A lone glutamate stands out at this binding site, the only acidic side chain in a largely hydrophobic patch of helix, strand and loop. The target is a T6SS immunity protein Tdi1 C-terminal domain-containing protein from Variovorax sp. Root318D1, and its partner is a 71-residue minibinder. Every structure and outcome here is a computed prediction, and none comes from an experiment.

Target sequence: MTAPLPAAKLECWSRHFKKYDEIVGYSKLGHFFLRARASDEYIVLHPFSKGAKSYGVFPSVARFEEKVLKDPGFAGYVLRADHVAQVRKRVGPLKTEEIYIPEPYPFLGGSGEPSTYGKGNVWVFMHIVAQMQGLCD

Starting binder: MRRRRRSRGSSSGNNLKREYKRELMKLIKYFMKRGKKEYVDQLFRLLERFTDDDDEEVRRARERWERWRRQ

This is the structural model for those sequences.
């Protein structure tokens, strides 16, 4: 990531994890990596769940990337690198601020198979998902 | 596809409205084909919150849906 963004950019999502005030990145599937600047705690926000998972405290974004994002288990299980590769073969590469999006969303009964994916704007996607999950009430 | 509006204002707000419309219309189309009335109704309510009241494409899609529902 070239520059971090304020977590407030996630609008409705941000009020549910107020202490995590900085977006340090996001995945090709819409997982968001957030940091609490006060404690250096990092979480991963999952778009199709209402929660987030803490990965602990790191002295820098670079250490978080090295220990969590580049860990082979995380890359395979959370980032789903092989699945993303299959989706990319079907619908092509991402533009700036795009992610791969299953159609329909899993909580609406979507299968999650690579053949059901399209592309879309990450900020629009996160807002729609928050609305449908009741996070904007 | 067919009719283009003349471009007039800031592209930032209009780009976001277009993206919301595109994504929501995909879901609506999917569930209309499957007859999921409550899902389609929920999605139109959400779509109308993110699009202008005078959006002709959304209005026409709403009218087609209302005709279908009466069957």
């Amino acid at each position: 990531m070239t520059a971090p963004l304020p977590a407030a950019k996630l609008e409705c999502w941000s009020r549910h994890f107020k202490k995590y005030d900085e977006i340090v990145g996001y995945s090709k599937l819409g997982h968001f990596f957030l940091r609490a600047r006060a404690s250096d705690e990092y979480i991963v926000l999952h778009p199709f769940s209402k929660g987030a998972k803490s990965y602990g405290v790191f002295p820098s974004v670079a250490r978080f990337e090295e220990k969590v994002l580049k860990d082979p288990g995380f890359a395979g299980y959370v980032l789903r690198a092989d699945h993303v590769a299959q989706v990319r073969k079907r619908v092509g590469p991402l533009k700036t601020e795009e992610i791969y999006i299953p159609e329909p969303y899993p909580f609406l009964g979507g299968s999650g198979e690579p053949s059901t994916y399209g592309k879309g704007n990450v900020w629009v996607f996160m807002h729609i998902v928050a609305q449908m999950q009741g996070l904007c009430d | 596809m067919r009719r283009r509006r003349r471009s007039r204002g800031s592209s930032s707000g209009n780009n976001l409205k277009r993206e919301y419309k595109r994504e929501l219309m995909k879901l609506i189309k999917y569930f209309m084909k499957r007859g999921k009335k409550e899902y389609v109704d929920q999605l139109f309510r959400l779509l109308e919150r993110f699009t202008d009241d005078d959006d002709e494409e959304v209005r026409r899609a709403r009218e087609r849906w209302e005709r279908w529902r009466r069957q």

The binder's first helix runs from target N121, V124, H127 and I128 to the target loop carrying E103, P104, Y105 and L108. Its second helix meets target H127, Q131 and M132. Each round swaps residues in the binder and compares the result with the best design so far.

## Round 1: Y20V

Binder Y20, in the first helix, rests against target V124, H127 and I128 and hydrogen-bonds to H127. With valine, predicted affinity falls, and the swap is dropped. No reliable pose emerges. One possible cause is that valine, branched at its beta carbon, suits a helix poorly.

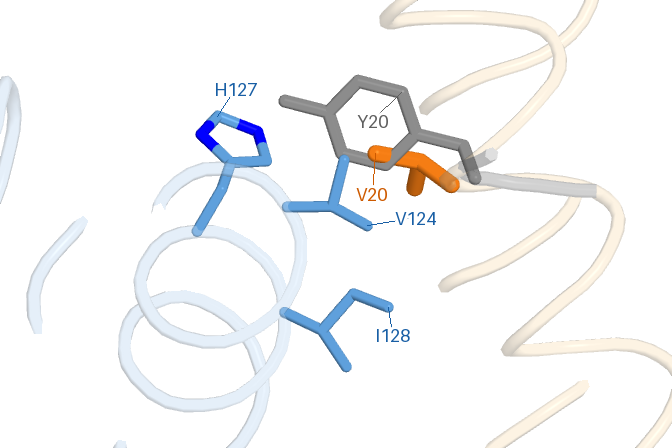
Y20V beside target V124, H127 and I128, with the old side chain gray, the new one orange and target residues blue. The close-ups each come from a single predicted structure, whose polar contacts are dashed; a bond that most other predictions lack is treated as absent in the text.

## Round 2: L46V

In the second helix, binder L46 leans on target Q131. The valine variant scores below the starting design and cannot be placed with confidence. The shorter, beta-branched side chain may fit this spot less well than leucine.

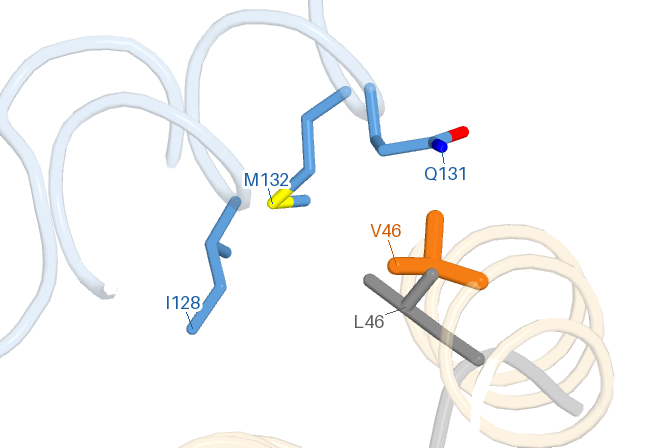
L46V with target I128, Q131 and M132.

## Round 3: F31Y

This swap adds a hydroxyl to binder F31, a first-helix ring touching target P104 and L108. It is predicted to be deleterious. The binding geometry is uncertain, but a polar group could be costly to bury against these nonpolar residues.

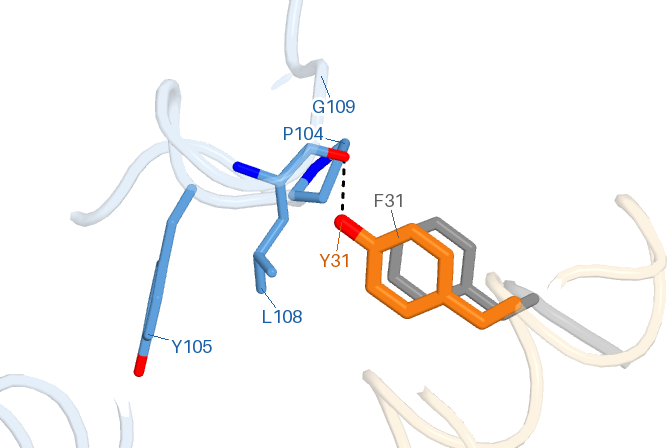
F31Y near target P104, Y105, L108 and G109.

## Round 4: D52S

Binder D52 lies in a loop and makes no lasting contact with the target. Predicted affinity decreases with serine. The variant has no dependable pose, and the contacts do not explain the loss.

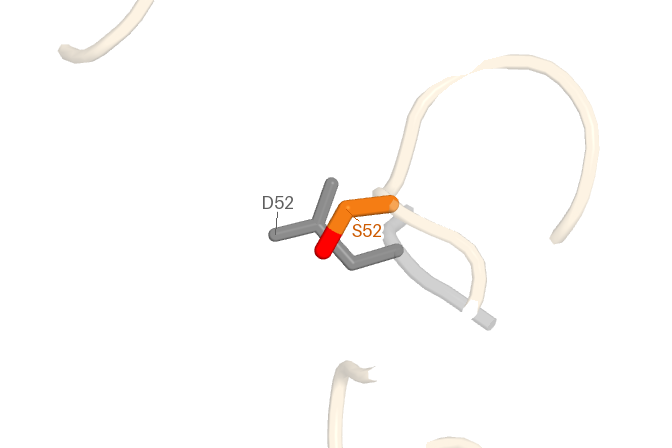
D52S, with no target residue near enough to draw.

## Round 5: F31Y+Q42L

Tyrosine again replaces binder F31 beside target P104 and L108, while leucine replaces second-helix Q42, which grazes target M132. The pair is predicted to bind more weakly, so the starting design stays. Its placement is unresolved. F31Y is unfavorable alone and may account for the result.

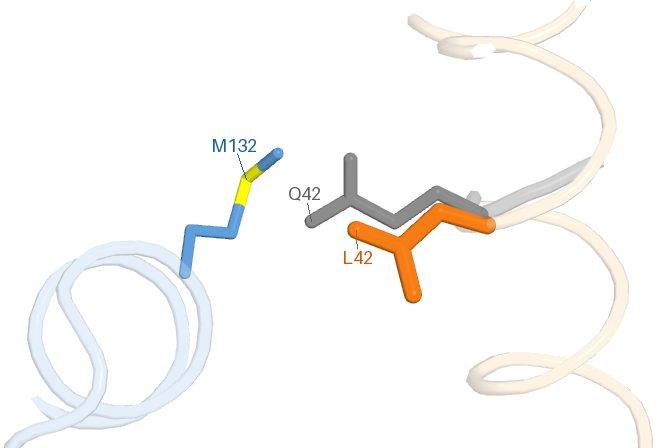
Q42L near target M132, with the variant laid onto the earlier design's pose.

## Round 6: E23Q

Binder E23, in the first helix, touches target I128 and lies close to the similarly charged target E103. With glutamine, predicted affinity rises sharply, and this becomes the best design so far.

Q23 hydrogen-bonds to the backbone of target N121 and nestles against F125 and I128. Binder E19 and R22 gain hydrogen bonds to the backbones of target N121 and K119, respectively, and binder Q42 settles onto target M132. Glutamine probably helps in two ways: it removes charge repulsion, and it supplies a hydrogen-bond donor while keeping nearly the same shape.

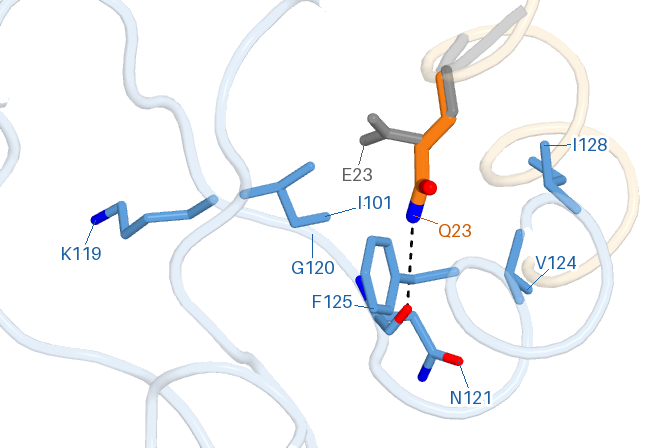
E23Q among target K119, N121, F125 and I128.

## Round 7: L46M+F50L

These second-helix swaps alter binder L46, against target Q131, and binder F50, against target H127. The variant scores far below the E23Q design.

M46 reaches target I128, Q131 and M132, but L50 finds no steady partner. Binder Q42 also leaves target M132, and binder R49 loses its hydrogen bond to target Q131. Methionine's wider reach apparently cannot offset these losses, though neither swap is tested alone.

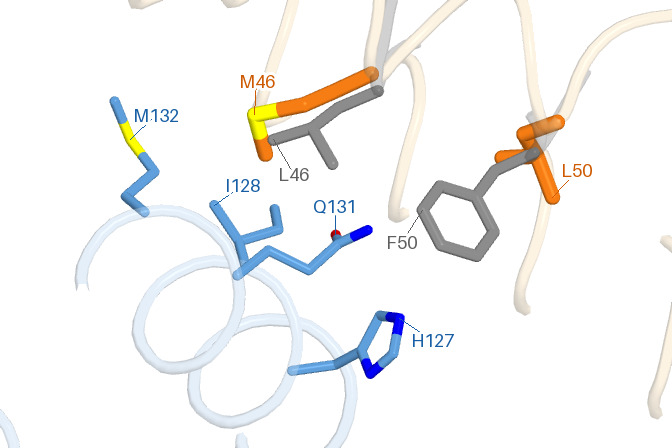
L46M+F50L facing target H127, I128, Q131 and M132.

## Round 8: L46T

Threonine now replaces the binder leucine next to target Q131. Predicted affinity falls steeply, and no trustworthy pose is found. Like valine, threonine is short and beta-branched, which suggests that leucine's shape or its preference for helices matters here.

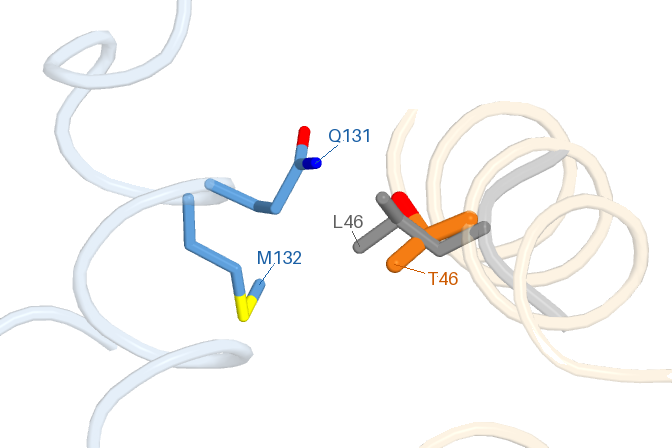
L46T beside target Q131 and M132.

## Round 9: Y20A+R49E

Alanine removes the binder ring that covers target V124, H127 and I128. Glutamate reverses the charge of second-helix R49, which hydrogen-bonds to target Q131. Together they are predicted to be strongly deleterious.

A20 only brushes target V124 and I128, and E49 hardly reaches Q131. Binder L16 picks up target V124, but binder Q23 loses its bond to target N121. Weakened contacts on both helices could contribute, and this round cannot separate them.

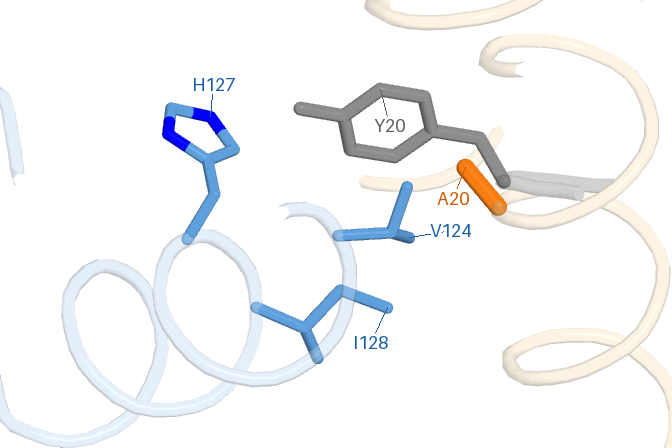
Y20A facing target V124, H127 and I128.

## Round 10: Y30K+L46W

Binder Y30, in the first helix, lies on target P104, and binder L46 on target Q131. With lysine and tryptophan in their places, the design is predicted to bind far more weakly.

The binder adopts a different pose: K30 hydrogen-bonds to target Q131, while W46 meets target I101, E103, G120, F125 and I128. Tryptophan may be too bulky for the original arrangement, or losing the tyrosine may release the target loop. Extensive contacts at one residue need not improve the whole interface.

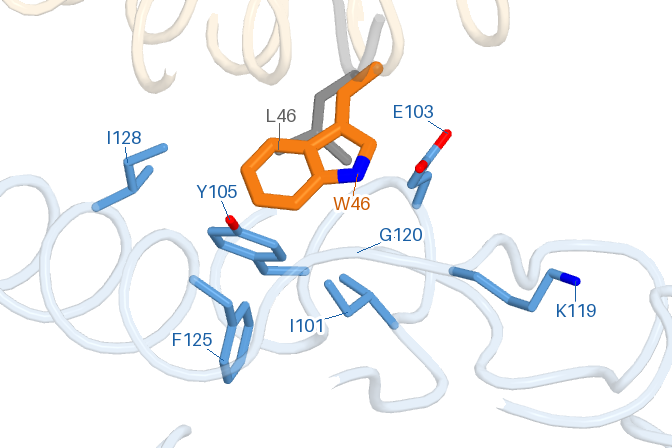
L46W near target I101, E103, F125 and I128, with the old binder laid onto the new pose.

## Round 11: Y20A+Q42K

The binder again gives up its ring over target V124, H127 and I128, this time with lysine replacing Q42 beside target M132. The pair is predicted to be neutral and is not carried forward.

A20 makes only glancing contact with target V124 and I128, and K42 keeps hold of M132. Unless lysine compensates, the tyrosine is dispensable in this design, making R49E the likelier source of the loss in round 9.

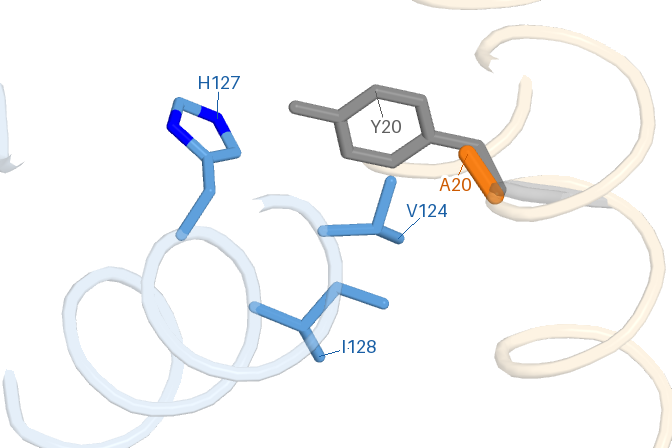
Y20A alongside target V124, H127 and I128.

## Round 12: Q23H+Q42I

Binder Q23 bonds to the backbone of target N121 and touches F125 and I128, while binder Q42 contacts target M132. Swapping both, the design scores far below the best so far.

H23 retains only target I128, and I42 has no stable contact. The hydrogen bonds from binder E19, Y20 and R22 disappear too. A rigid ring probably cannot reproduce glutamine's geometry, although Q42I may share responsibility.

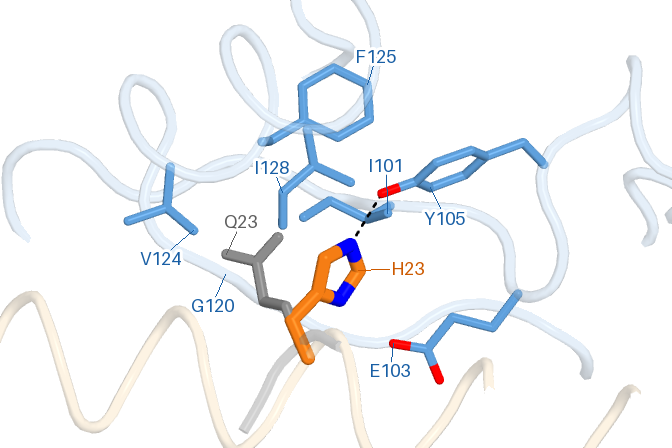
Q23H among target E103, V124, F125 and I128.

## Round 13: L43T

Binder L43, in the second helix, sits against target M132. Predicted affinity decreases greatly with threonine. No convincing pose remains, but a smaller, more polar residue would plausibly cover the methionine poorly.

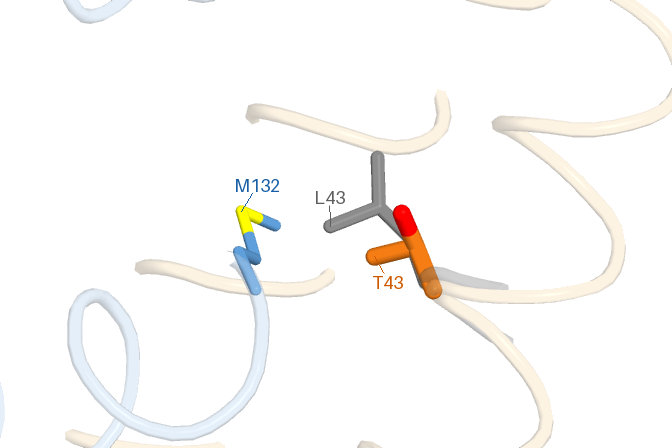
L43T next to target M132.

## Round 14: K26F

In the first helix, binder K26 forms a salt bridge with target E103. Phenylalanine here is predicted to be deleterious. The ring still touches E103 but cannot pair with its charge, and a bulky aromatic group may be a poor neighbor for the carboxylate.

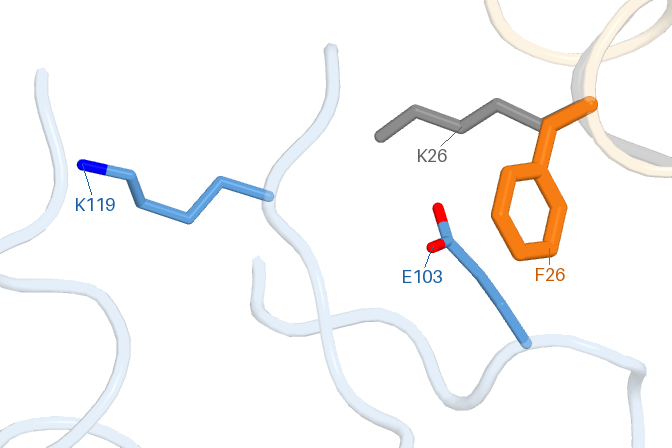
K26F with target E103 and K119.

## Round 15: F50I

Isoleucine replaces binder F50, whose ring rests on target H127. The variant is predicted to bind much more weakly, and its position on the target is uncertain. Since leucine also loses this contact in round 7, the histidine seems to favor a flat aromatic partner.

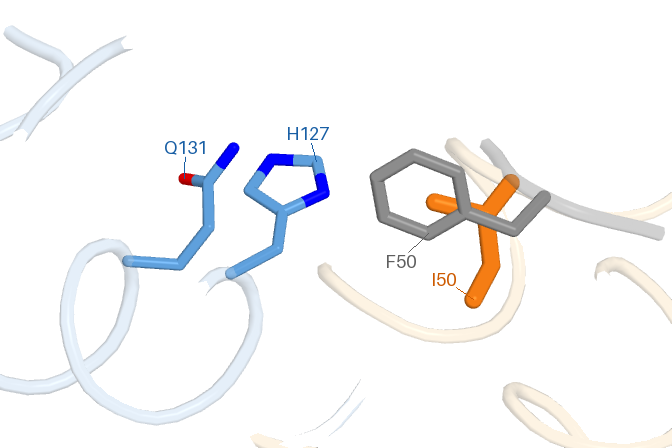
F50I near target H127 and Q131.

## Round 16: Y20L+Y30E

Two binder tyrosines change: Y20, over target V124, H127 and I128, and Y30, on target P104. Predicted affinity falls a long way, leaving no reliable pose. Lost ring packing against the proline would fit both this result and round 10, but Y30 is never changed alone.

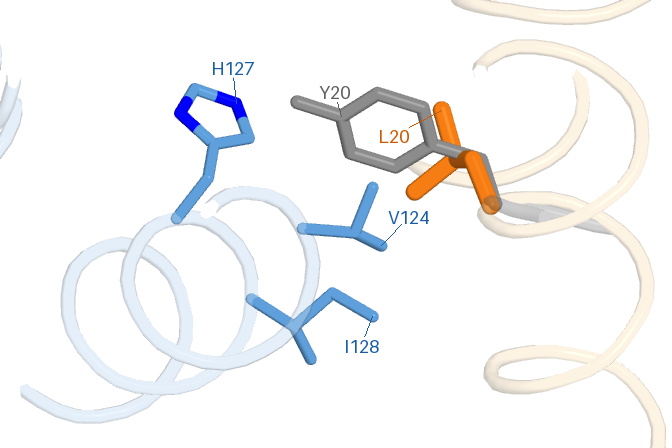
Y20L beside target V124, H127 and I128.

## Round 17: L27M

Binder L27, in the first helix, fits against target P104 and Y105. Methionine scores below leucine, so the E23Q design remains in place. M27 keeps Y105 but loses P104, suggesting that leucine's forked end spans these target residues better.

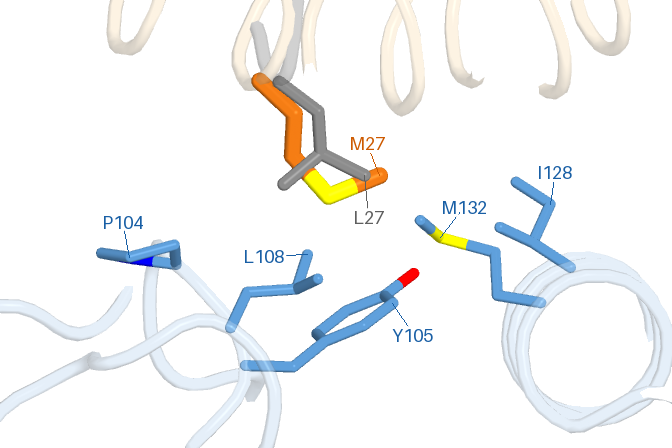
L27M among target P104, Y105, L108, I128 and M132.

## Round 18: K26I+Y39T

Isoleucine replaces binder K26, the salt-bridge partner of target E103, and threonine replaces second-helix Y39, which touches target L108. Predicted affinity increases, and both swaps are kept.

I26 lies against target E103, while T39 makes no persistent contact. These contacts do not explain the gain, and neither swap can take the credit alone. The salt bridge is evidently not essential, so the cost of K26F may partly reflect its ring.

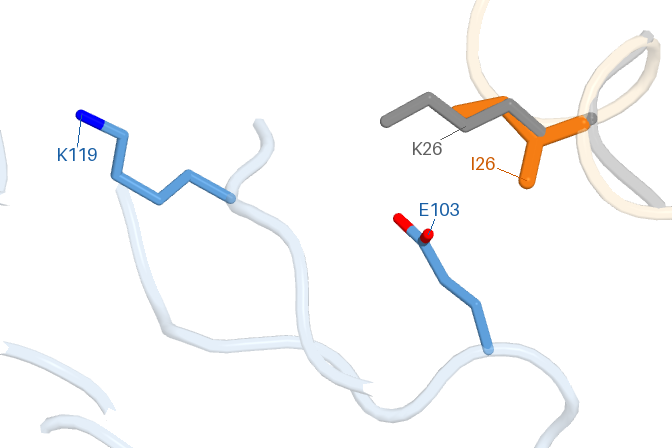
K26I beside target E103 and K119.

## What the target asks of a binder

The best design overall carries E23Q+K26I+Y39T. It is predicted to bind far more tightly than the start, with a confidently modelled interface.

Final binder: MRRRRRSRGSSSGNNLKREYKRQLMILIKYFMKRGKKETVDQLFRLLERFTDDDDEEVRRARERWERWRRQ

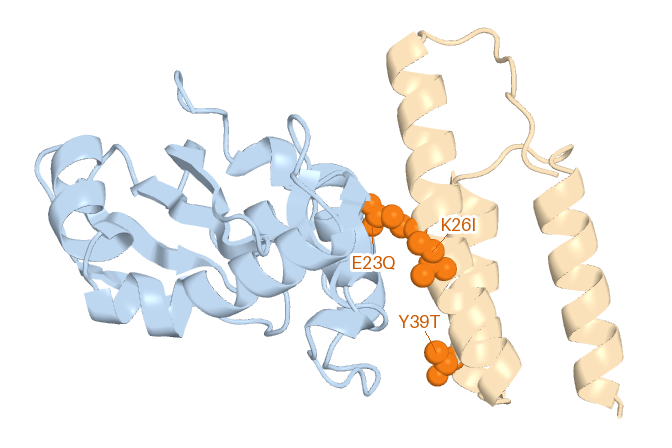
The final complex, with the target pale blue, the binder pale orange and side chains that differ from the start as orange spheres.

Most clearly, the predictions favor glutamine over glutamate at binder position 23, where a neutral amide can bond to the backbone of target N121 without repelling target E103. Binder E19 and R22 add neighboring bonds to the target backbone.

Around this polar center, they favor closely fitted hydrophobic side chains: binder L27, F31 and probably Y30 on the target's P104 loop, leucines at 43 and 46 against target M132 and Q131, and phenylalanine at 50 against target H127. Binder R49 appears worth keeping for its bond to target Q131.

There is some freedom elsewhere on the binder, with A20 and K42 tolerated together and I26 and T39 favored together. The predictions argue against beta-branched residues at binder positions 20, 43, 46 and 50, phenylalanine at 26, methionine at 27 and an added hydroxyl at 31.